# Designing a minibinder against RadC

The target is the DNA repair protein RadC from Bacillota.

Target sequence: MMEITKYRIELVRENSKLYDIANDKATTPESVYEIIKDRFNISSLAEEIFGILCLDTKNNIVGTFQVSHGNLDGCTVHPREIFKRAMLVNSASIILFHNHPSGEPEPSKEDKNVTNRLIEAGKILGIRILDHIIACDSYFLSFKEHGYC

Starting binder sequence: GRIEARNLPKLARKMDKEEFMKMIQKLKKGIKRFEKFMERNGDDDLIEEILEILLLFALRARAFNREVGDDEIEENIEELIEEVLRLRRRLLS

Predicted starting complex, target first:
Amino acid sequence: MMEITKYRIELVRENSKLYDIANDKATTPESVYEIIKDRFNISSLAEEIFGILCLDTKNNIVGTFQVSHGNLDGCTVHPREIFKRAMLVNSASIILFHNHPSGEPEPSKEDKNVTNRLIEAGKILGIRILDHIIACDSYFLSFKEHGYC
Amino acid sequence: GRIEARNLPKLARKMDKEEFMKMIQKLKKGIKRFEKFMERNGDDDLIEEILEILLLFALRARAFNREVGDDEIEENIEELIEEVLRLRRRLLS
Repeated sequence: MMEITKYRIELVRENSKLYDIANDKATTPESVYEIIKDRFNISSLAEEIFGILCLDTKNNIVGTFQVSHGNLDGCTVHPREIFKRAMLVNSASIILFHNHPSGEPEPSKEDKNVTNRLIEAGKILGIRILDHIIACDSYFLSFKEHGYC
Repeated sequence: GRIEARNLPKLARKMDKEEFMKMIQKLKKGIKRFEKFMERNGDDDLIEEILEILLLFALRARAFNREVGDDEIEENIEELIEEVLRLRRRLLS
């Protein structure tokens, strides 16, 4: 006897905004940081958020998602929450982001651990993690630029 | 949080057949890579997470096929779902 569960997942567009960003600049840490600041109002946030920026094969940005709100422990950001959202918009690749309200851009051990687990899952699923941006009020840290990924 | 689709009708885009076939190909490749990953990797927690994602992707493909209505594709999707479930059973045994 086999139990078969019916699942339903819905994609609902929250809002949209136009950006004048060339495709060859869409994945730069600077462009991603400006989008994150604009869309998520990170200068006003007292808590951490974790999200993704989704891209197609041509580096068009096809969507953004906030995935979690509150404390960012490595255990609270599950690969399934990331990749179910990335799949809904047919992502070829994604960029991870979160903010540090403290203003300290250095990644925690938990930040590095969650990123490594997501990279490993992405290799299997065929959705590449291009970077992880830690956003602060006045500046950012790119994992890729610092050799963390 | 669940959000109702009827509140944003202009946001829904009909998935064309080309996009659907790309999703199916990605799923097929993911299942093959996952099977090799299971055989080489001892991280059971990550294996379980990826297995759940693959099942979710397969169910999504089935849901989208209801919009396309292709019987051959539906049969292939059901076979992929059964393969993911077989891999889950192997993991739990």

All structures and binding changes here are computed predictions, unconfirmed by measurement.

## L46V + R60E

In the binder's second helix, L46 rests against target R117 and E120, and R60 against target M87 and L88. Would dropping L46V + R60E from the panel mean missing a better binder?

Prediction: No, binding declines sharply, and the starting design remains the current lead.

No reliable binding arrangement emerges. Shortening the leucine may cost packing, and glutamate may suit the hydrophobic patch poorly, but their effects cannot be separated.

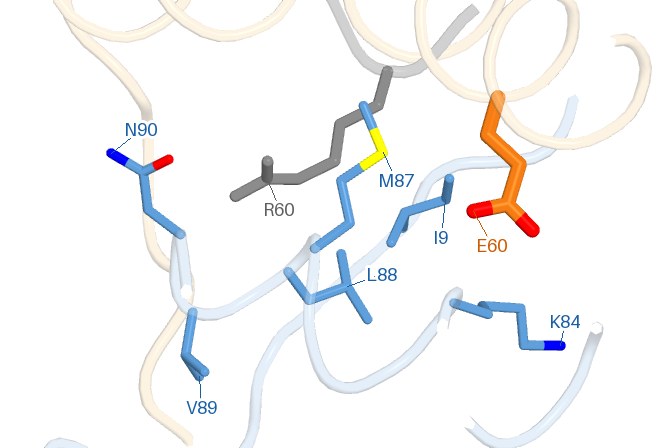
R60E near target M87 and L88, with the old side chain gray, the new one orange and target residues blue. In every panel, a dashed line is a polar contact in that particular model; a bond that most other predictions lack is treated as absent in the text.

## G1S + F34L

Binder G1 makes no stable contact, while F34, in the first helix, grazes target I124. Suppose we introduce G1S + F34L: what happens to binding?

Prediction: It improves, and this variant becomes the current lead.

S1 remains unengaged, but L34 settles against I124. The binder shifts, bringing its L46, I50 and I53 against target P79, L125 and M87 respectively, though some other contacts go. Flexible leucine may fit better than a rigid ring, but neither mutation is tested alone.

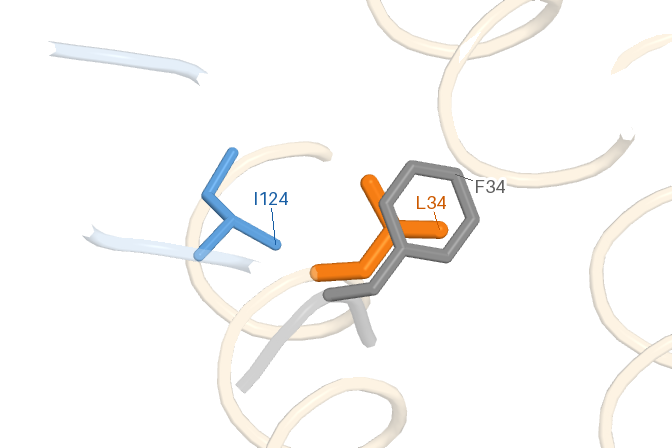
F34L beside target I124.

## M15I

Binder M15 lies in a loop with no lasting target contact. Would M15I bind more poorly than the current lead?

Prediction: No, binding is comparable, and the lead is unchanged.

Although the binder shifts, I15 is also unengaged, which probably explains the tolerance.

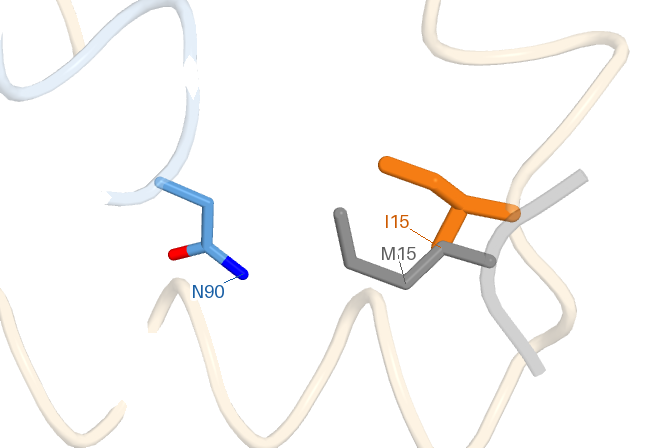
M15I near target N90.

## I53Y

Binder I53, in the second helix, packs against target R80, M87 and L125. True or false: I53Y binds less well than the current lead?

Prediction: True, and by a large margin, so we keep isoleucine.

Y53 meets target R80, K84 and L125. The binder moves, and its E49 loses both a salt bridge and a backbone hydrogen bond to R80. The bulky ring probably crowds this spot and displaces its neighbours.

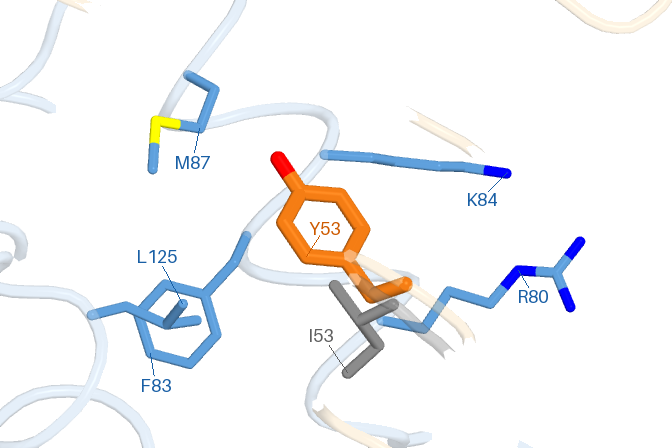
I53Y among target R80, F83, K84, M87 and L125, with the old binder overlaid on the new pose.

## R60A

In the current lead, R60 only brushes target L88. Is R60A affinity-enhancing, affinity-reducing or affinity-neutral?

Prediction: Affinity-neutral, and it is not carried forward.

A60 makes no stable contact, so the arginine seems to contribute little here. That casts suspicion on L46V in the earlier pair, although removing a charge differs from reversing it.

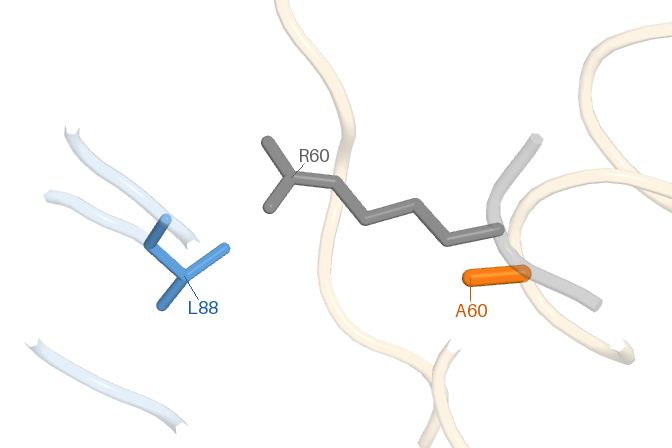
R60A beside target L88.

## L56V

Binder L56, in the second helix, lightly touches target K84. Is the L56V version a better binder than the current lead?

Prediction: No, they are on par, and leucine stays.

Valine loses that touch. As the binder shifts, its M23 and I53 gain target N90 and F83, while its F57 leaves K84 and L88. These changes may offset each other.

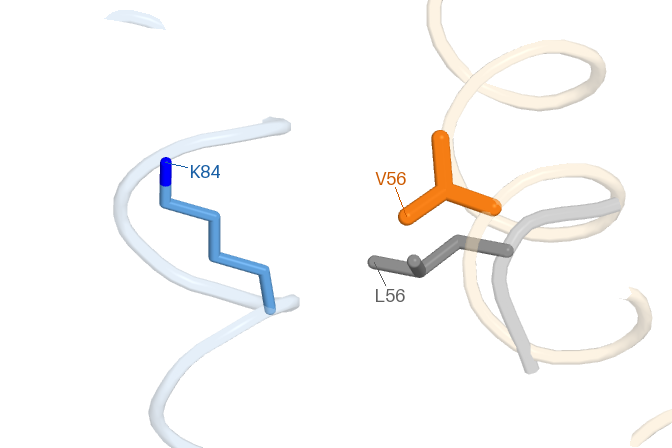
L56V beside target K84.

## R2G + L8V

In the binder's opening loop, R2 has no stable partner and L8 skims target L11, V62 and V89. Would skipping R2G + L8V cost us a better binder?

Prediction: No, it binds about the same, so the lead stands.

G2 remains free and V8 just reaches target R13. Such glancing contacts probably add little.

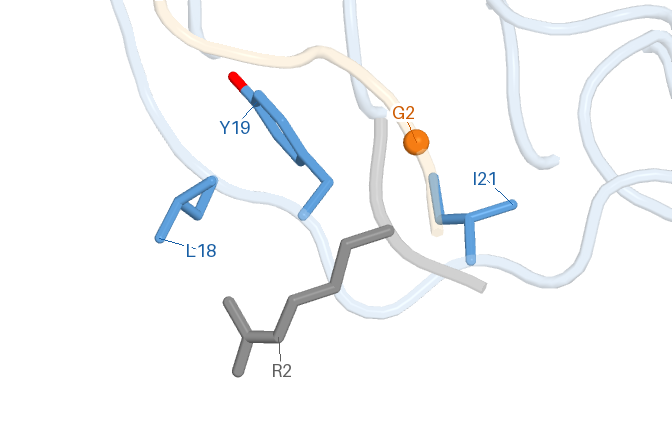
R2G near target L18, Y19 and I21.

## S1G + E52D

Binder S1 has no lasting contact, while E52, in the second helix, forms a salt bridge with target R80. What would S1G + E52D do to binding?

Prediction: Probably very little, and neither mutation is kept.

The shorter aspartate scarcely reaches R80, and binder E49 also loses its bridge to that residue, while binder I53 gains target P79 and F83. New packing may compensate. The tolerated return to glycine hints that F34L drove the earlier gain.

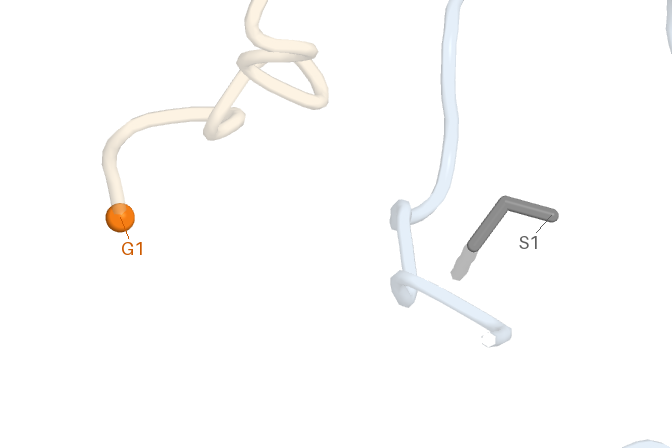
S1G, with the old binder overlaid on the new pose and no target residue close enough to draw.

## L27F + E52R

L27, in the binder's first helix, grazes target M87, and E52 pairs with target R80. Does L27F + E52R bind more poorly than the current lead?

Prediction: No, binding is similar, and the lead holds.

F27 packs against target M87 and I127, while R52 puts a positive charge beside R80. Added packing may balance the repulsion, or position 52 may simply matter little.

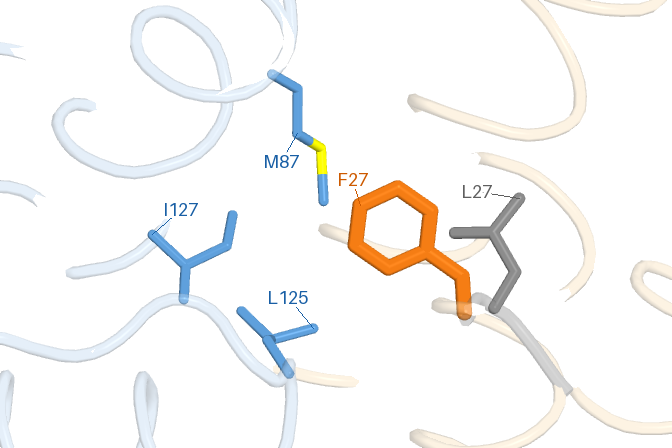
L27F beside target M87, L125 and I127.

## F37W

Binder F37, in the first helix, lies against target E120 and I124. True or false: F37W falls short of the current lead?

Prediction: True, it binds less well, so phenylalanine stays.

W37 retains I124 but loses E120. The binder shifts, and despite gains elsewhere, its L46 leaves target P79 and its F57 leaves K84 and L88. The larger ring may fit this surface less neatly.

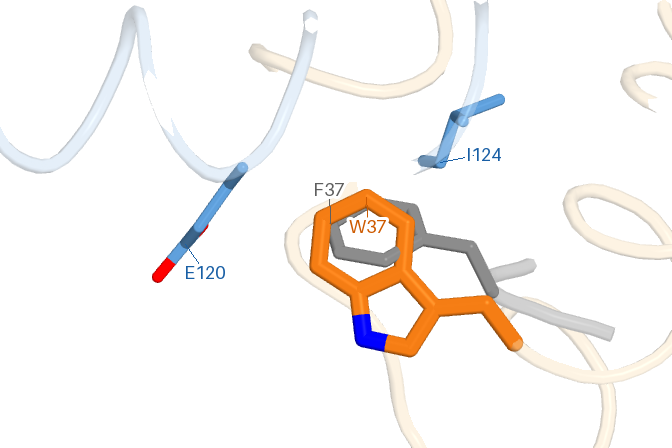
F37W beside target E120 and I124.

## K26V + L34E

In the binder's first helix, K26 hydrogen-bonds to the backbone of target S91, and L34 packs against target I124. Would you call K26V + L34E enhancing, reducing or neutral for affinity?

Prediction: Strongly affinity-reducing, and the pair is discarded.

V26 touches target G126, but its side chain cannot hydrogen-bond. E34 still meets I124, while binder R33 and F37 lose their hold on it. A charge against this hydrophobic residue is a plausible cause, as is the lost lysine bond.

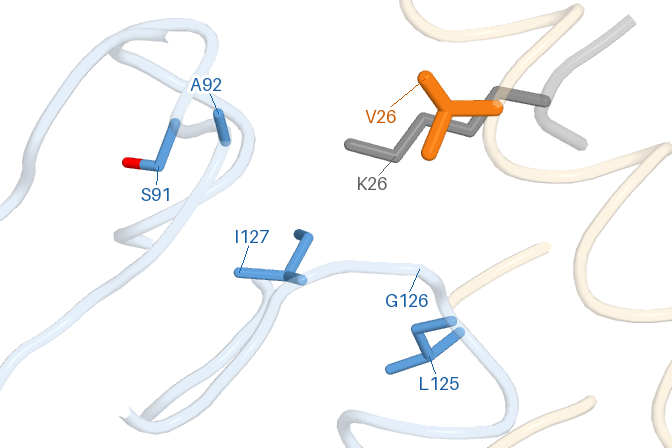
K26V near target S91, A92 and G126.

## R2G + L8I

Again, binder R2 is unengaged and L8 only brushes target L11, V62 and V89. Does R2G + L8I outperform the current lead?

Prediction: No, the two bind about equally, and the lead is retained.

G2 stays free, I8 grazes target R13, and binder L11 picks up target L88. As with valine, the loop appears tolerant.

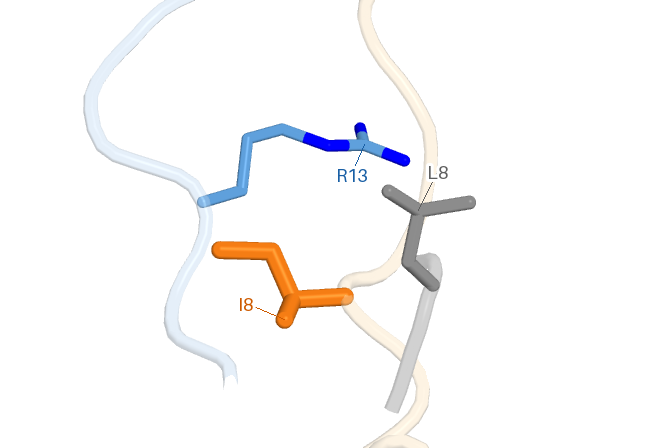
L8I near target R13, with the old binder overlaid on the new pose.

## L46A + F57I

In the binder's second helix, L46 contacts target P79, R117 and E120, and F57 covers target K84, M87 and L88. If we left out L46A + F57I, would we miss a better binder?

Prediction: No, binding drops steeply, so both original residues stay.

A46 loses stable contact, and I57 no longer reaches L88. The salt bridges from binder D43 to target R117 and binder E49 to target R80 also break. Both variants that shorten L46 fare very badly, suggesting an anchoring role, though each carries another mutation.

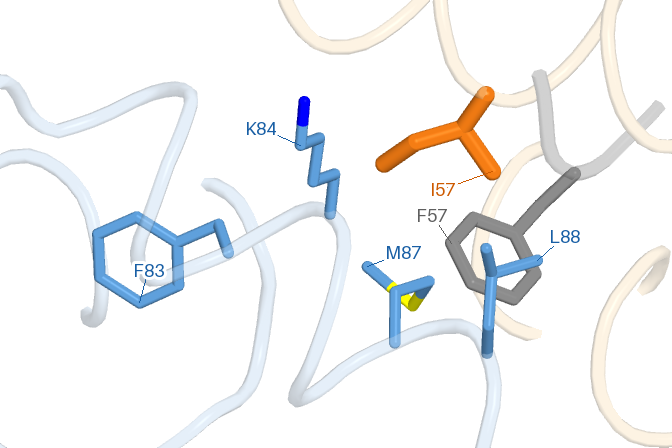
F57I among target F83, K84, M87 and L88.

## I3P + E49R

Binder I3, in the opening loop, has no stable contact. E49, in the second helix, touches target P79, hydrogen-bonds to the R80 backbone and forms salt bridges with R80 and R117. How would binding respond to I3P + E49R?

Prediction: It weakens, and the lead is unchanged.

P3 stays unengaged, and R49 only packs against target H78, although binder D45 now pairs with R117. Reversing the charge between two arginines is the likelier cause, but proline's effect is not isolated.

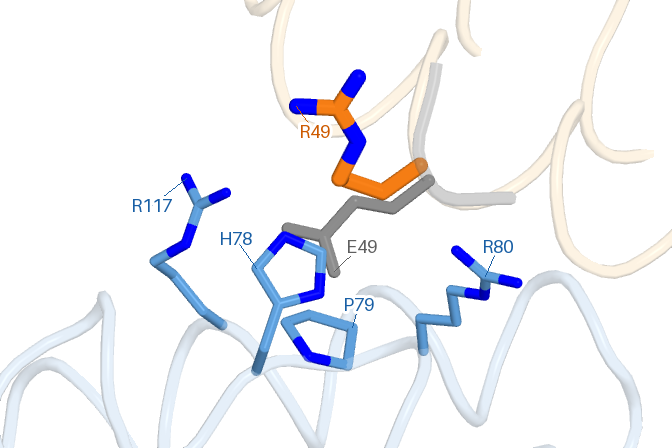
E49R among target H78, P79, R80 and R117.

## I53A

We return to binder I53, which lies against target R80, M87 and L125. Would I53A bind more poorly than the current lead?

Prediction: No, it binds more strongly and becomes the current lead.

A53 touches only R80, and binder E52 loses its salt bridge. Yet the binder resettles: its M23 reaches target N90, L27 meets M87, and E49 hydrogen-bonds to H78. Given the tyrosine result, a small side chain may let the surrounding surfaces seat better.

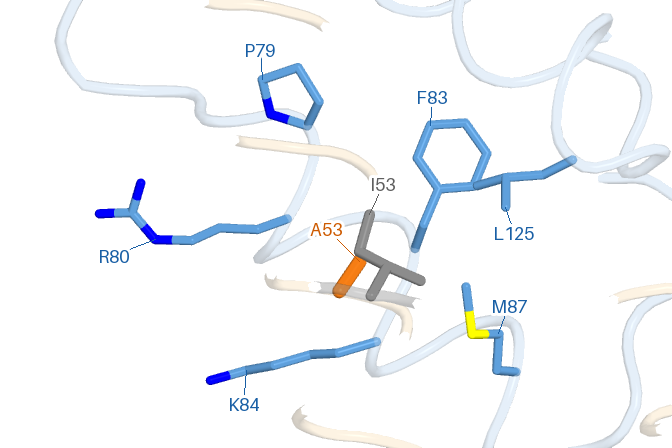
I53A among target P79, R80, F83, K84, M87 and L125.

## N7Q

Binder N7, in the opening loop, has no lasting target contact. True or false: N7Q weakens binding relative to the current lead?

Prediction: False, it binds about as well, and it is not adopted.

Q7 is likewise unengaged. Binder A53 gains target F83, apparently to little effect.

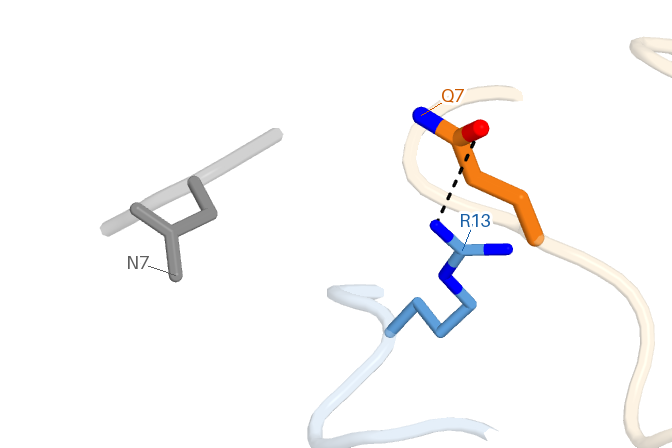
N7Q near target R13, with the old binder overlaid on the new pose.

## What RadC wants from a binder

The best design carries G1S + F34L + I53A. It is predicted to bind far better than the start, with a confidently modelled interface.

Final binder sequence: SRIEARNLPKLARKMDKEEFMKMIQKLKKGIKRLEKFMERNGDDDLIEEILEALLLFALRARAFNREVGDDEIEENIEELIEEVLRLRRRLLS

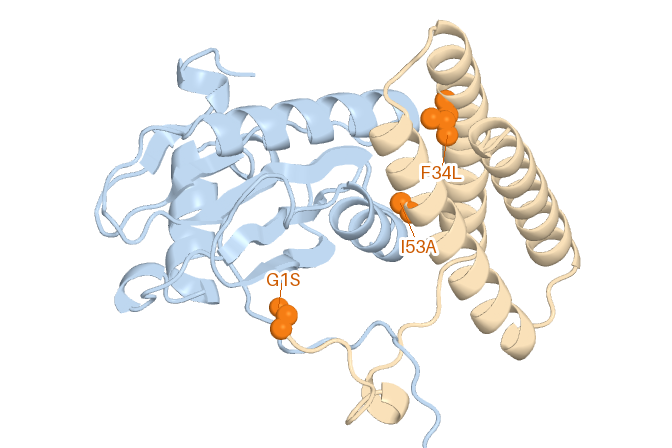
The final complex, with the target pale blue, the binder pale orange and side chains that differ from the start as orange spheres.

The predictions favor well-fitted hydrophobic side chains: binder L34 and F37 against target I124, I50 and L54 against L125, F57 across M87 and L88, and L46 against P79, R117 and E120. At binder position 53, facing target R80, they favor small alanine.

Around this packing, they favor keeping acidic binder D43 and E49 opposite target R117 and R80, and long, basic K26 and R33 to hydrogen-bond with the target backbone at S91, G126, K123 and I124. Binder positions 15, 52, 56 and 60 and the opening loop appear more forgiving.

The predictions argue against larger rings at binder positions 37 and 53. Less certainly, because these mutations come in pairs, they discourage shortening L46 or F57, removing K26, placing an acid at position 34 and reversing the charge of E49.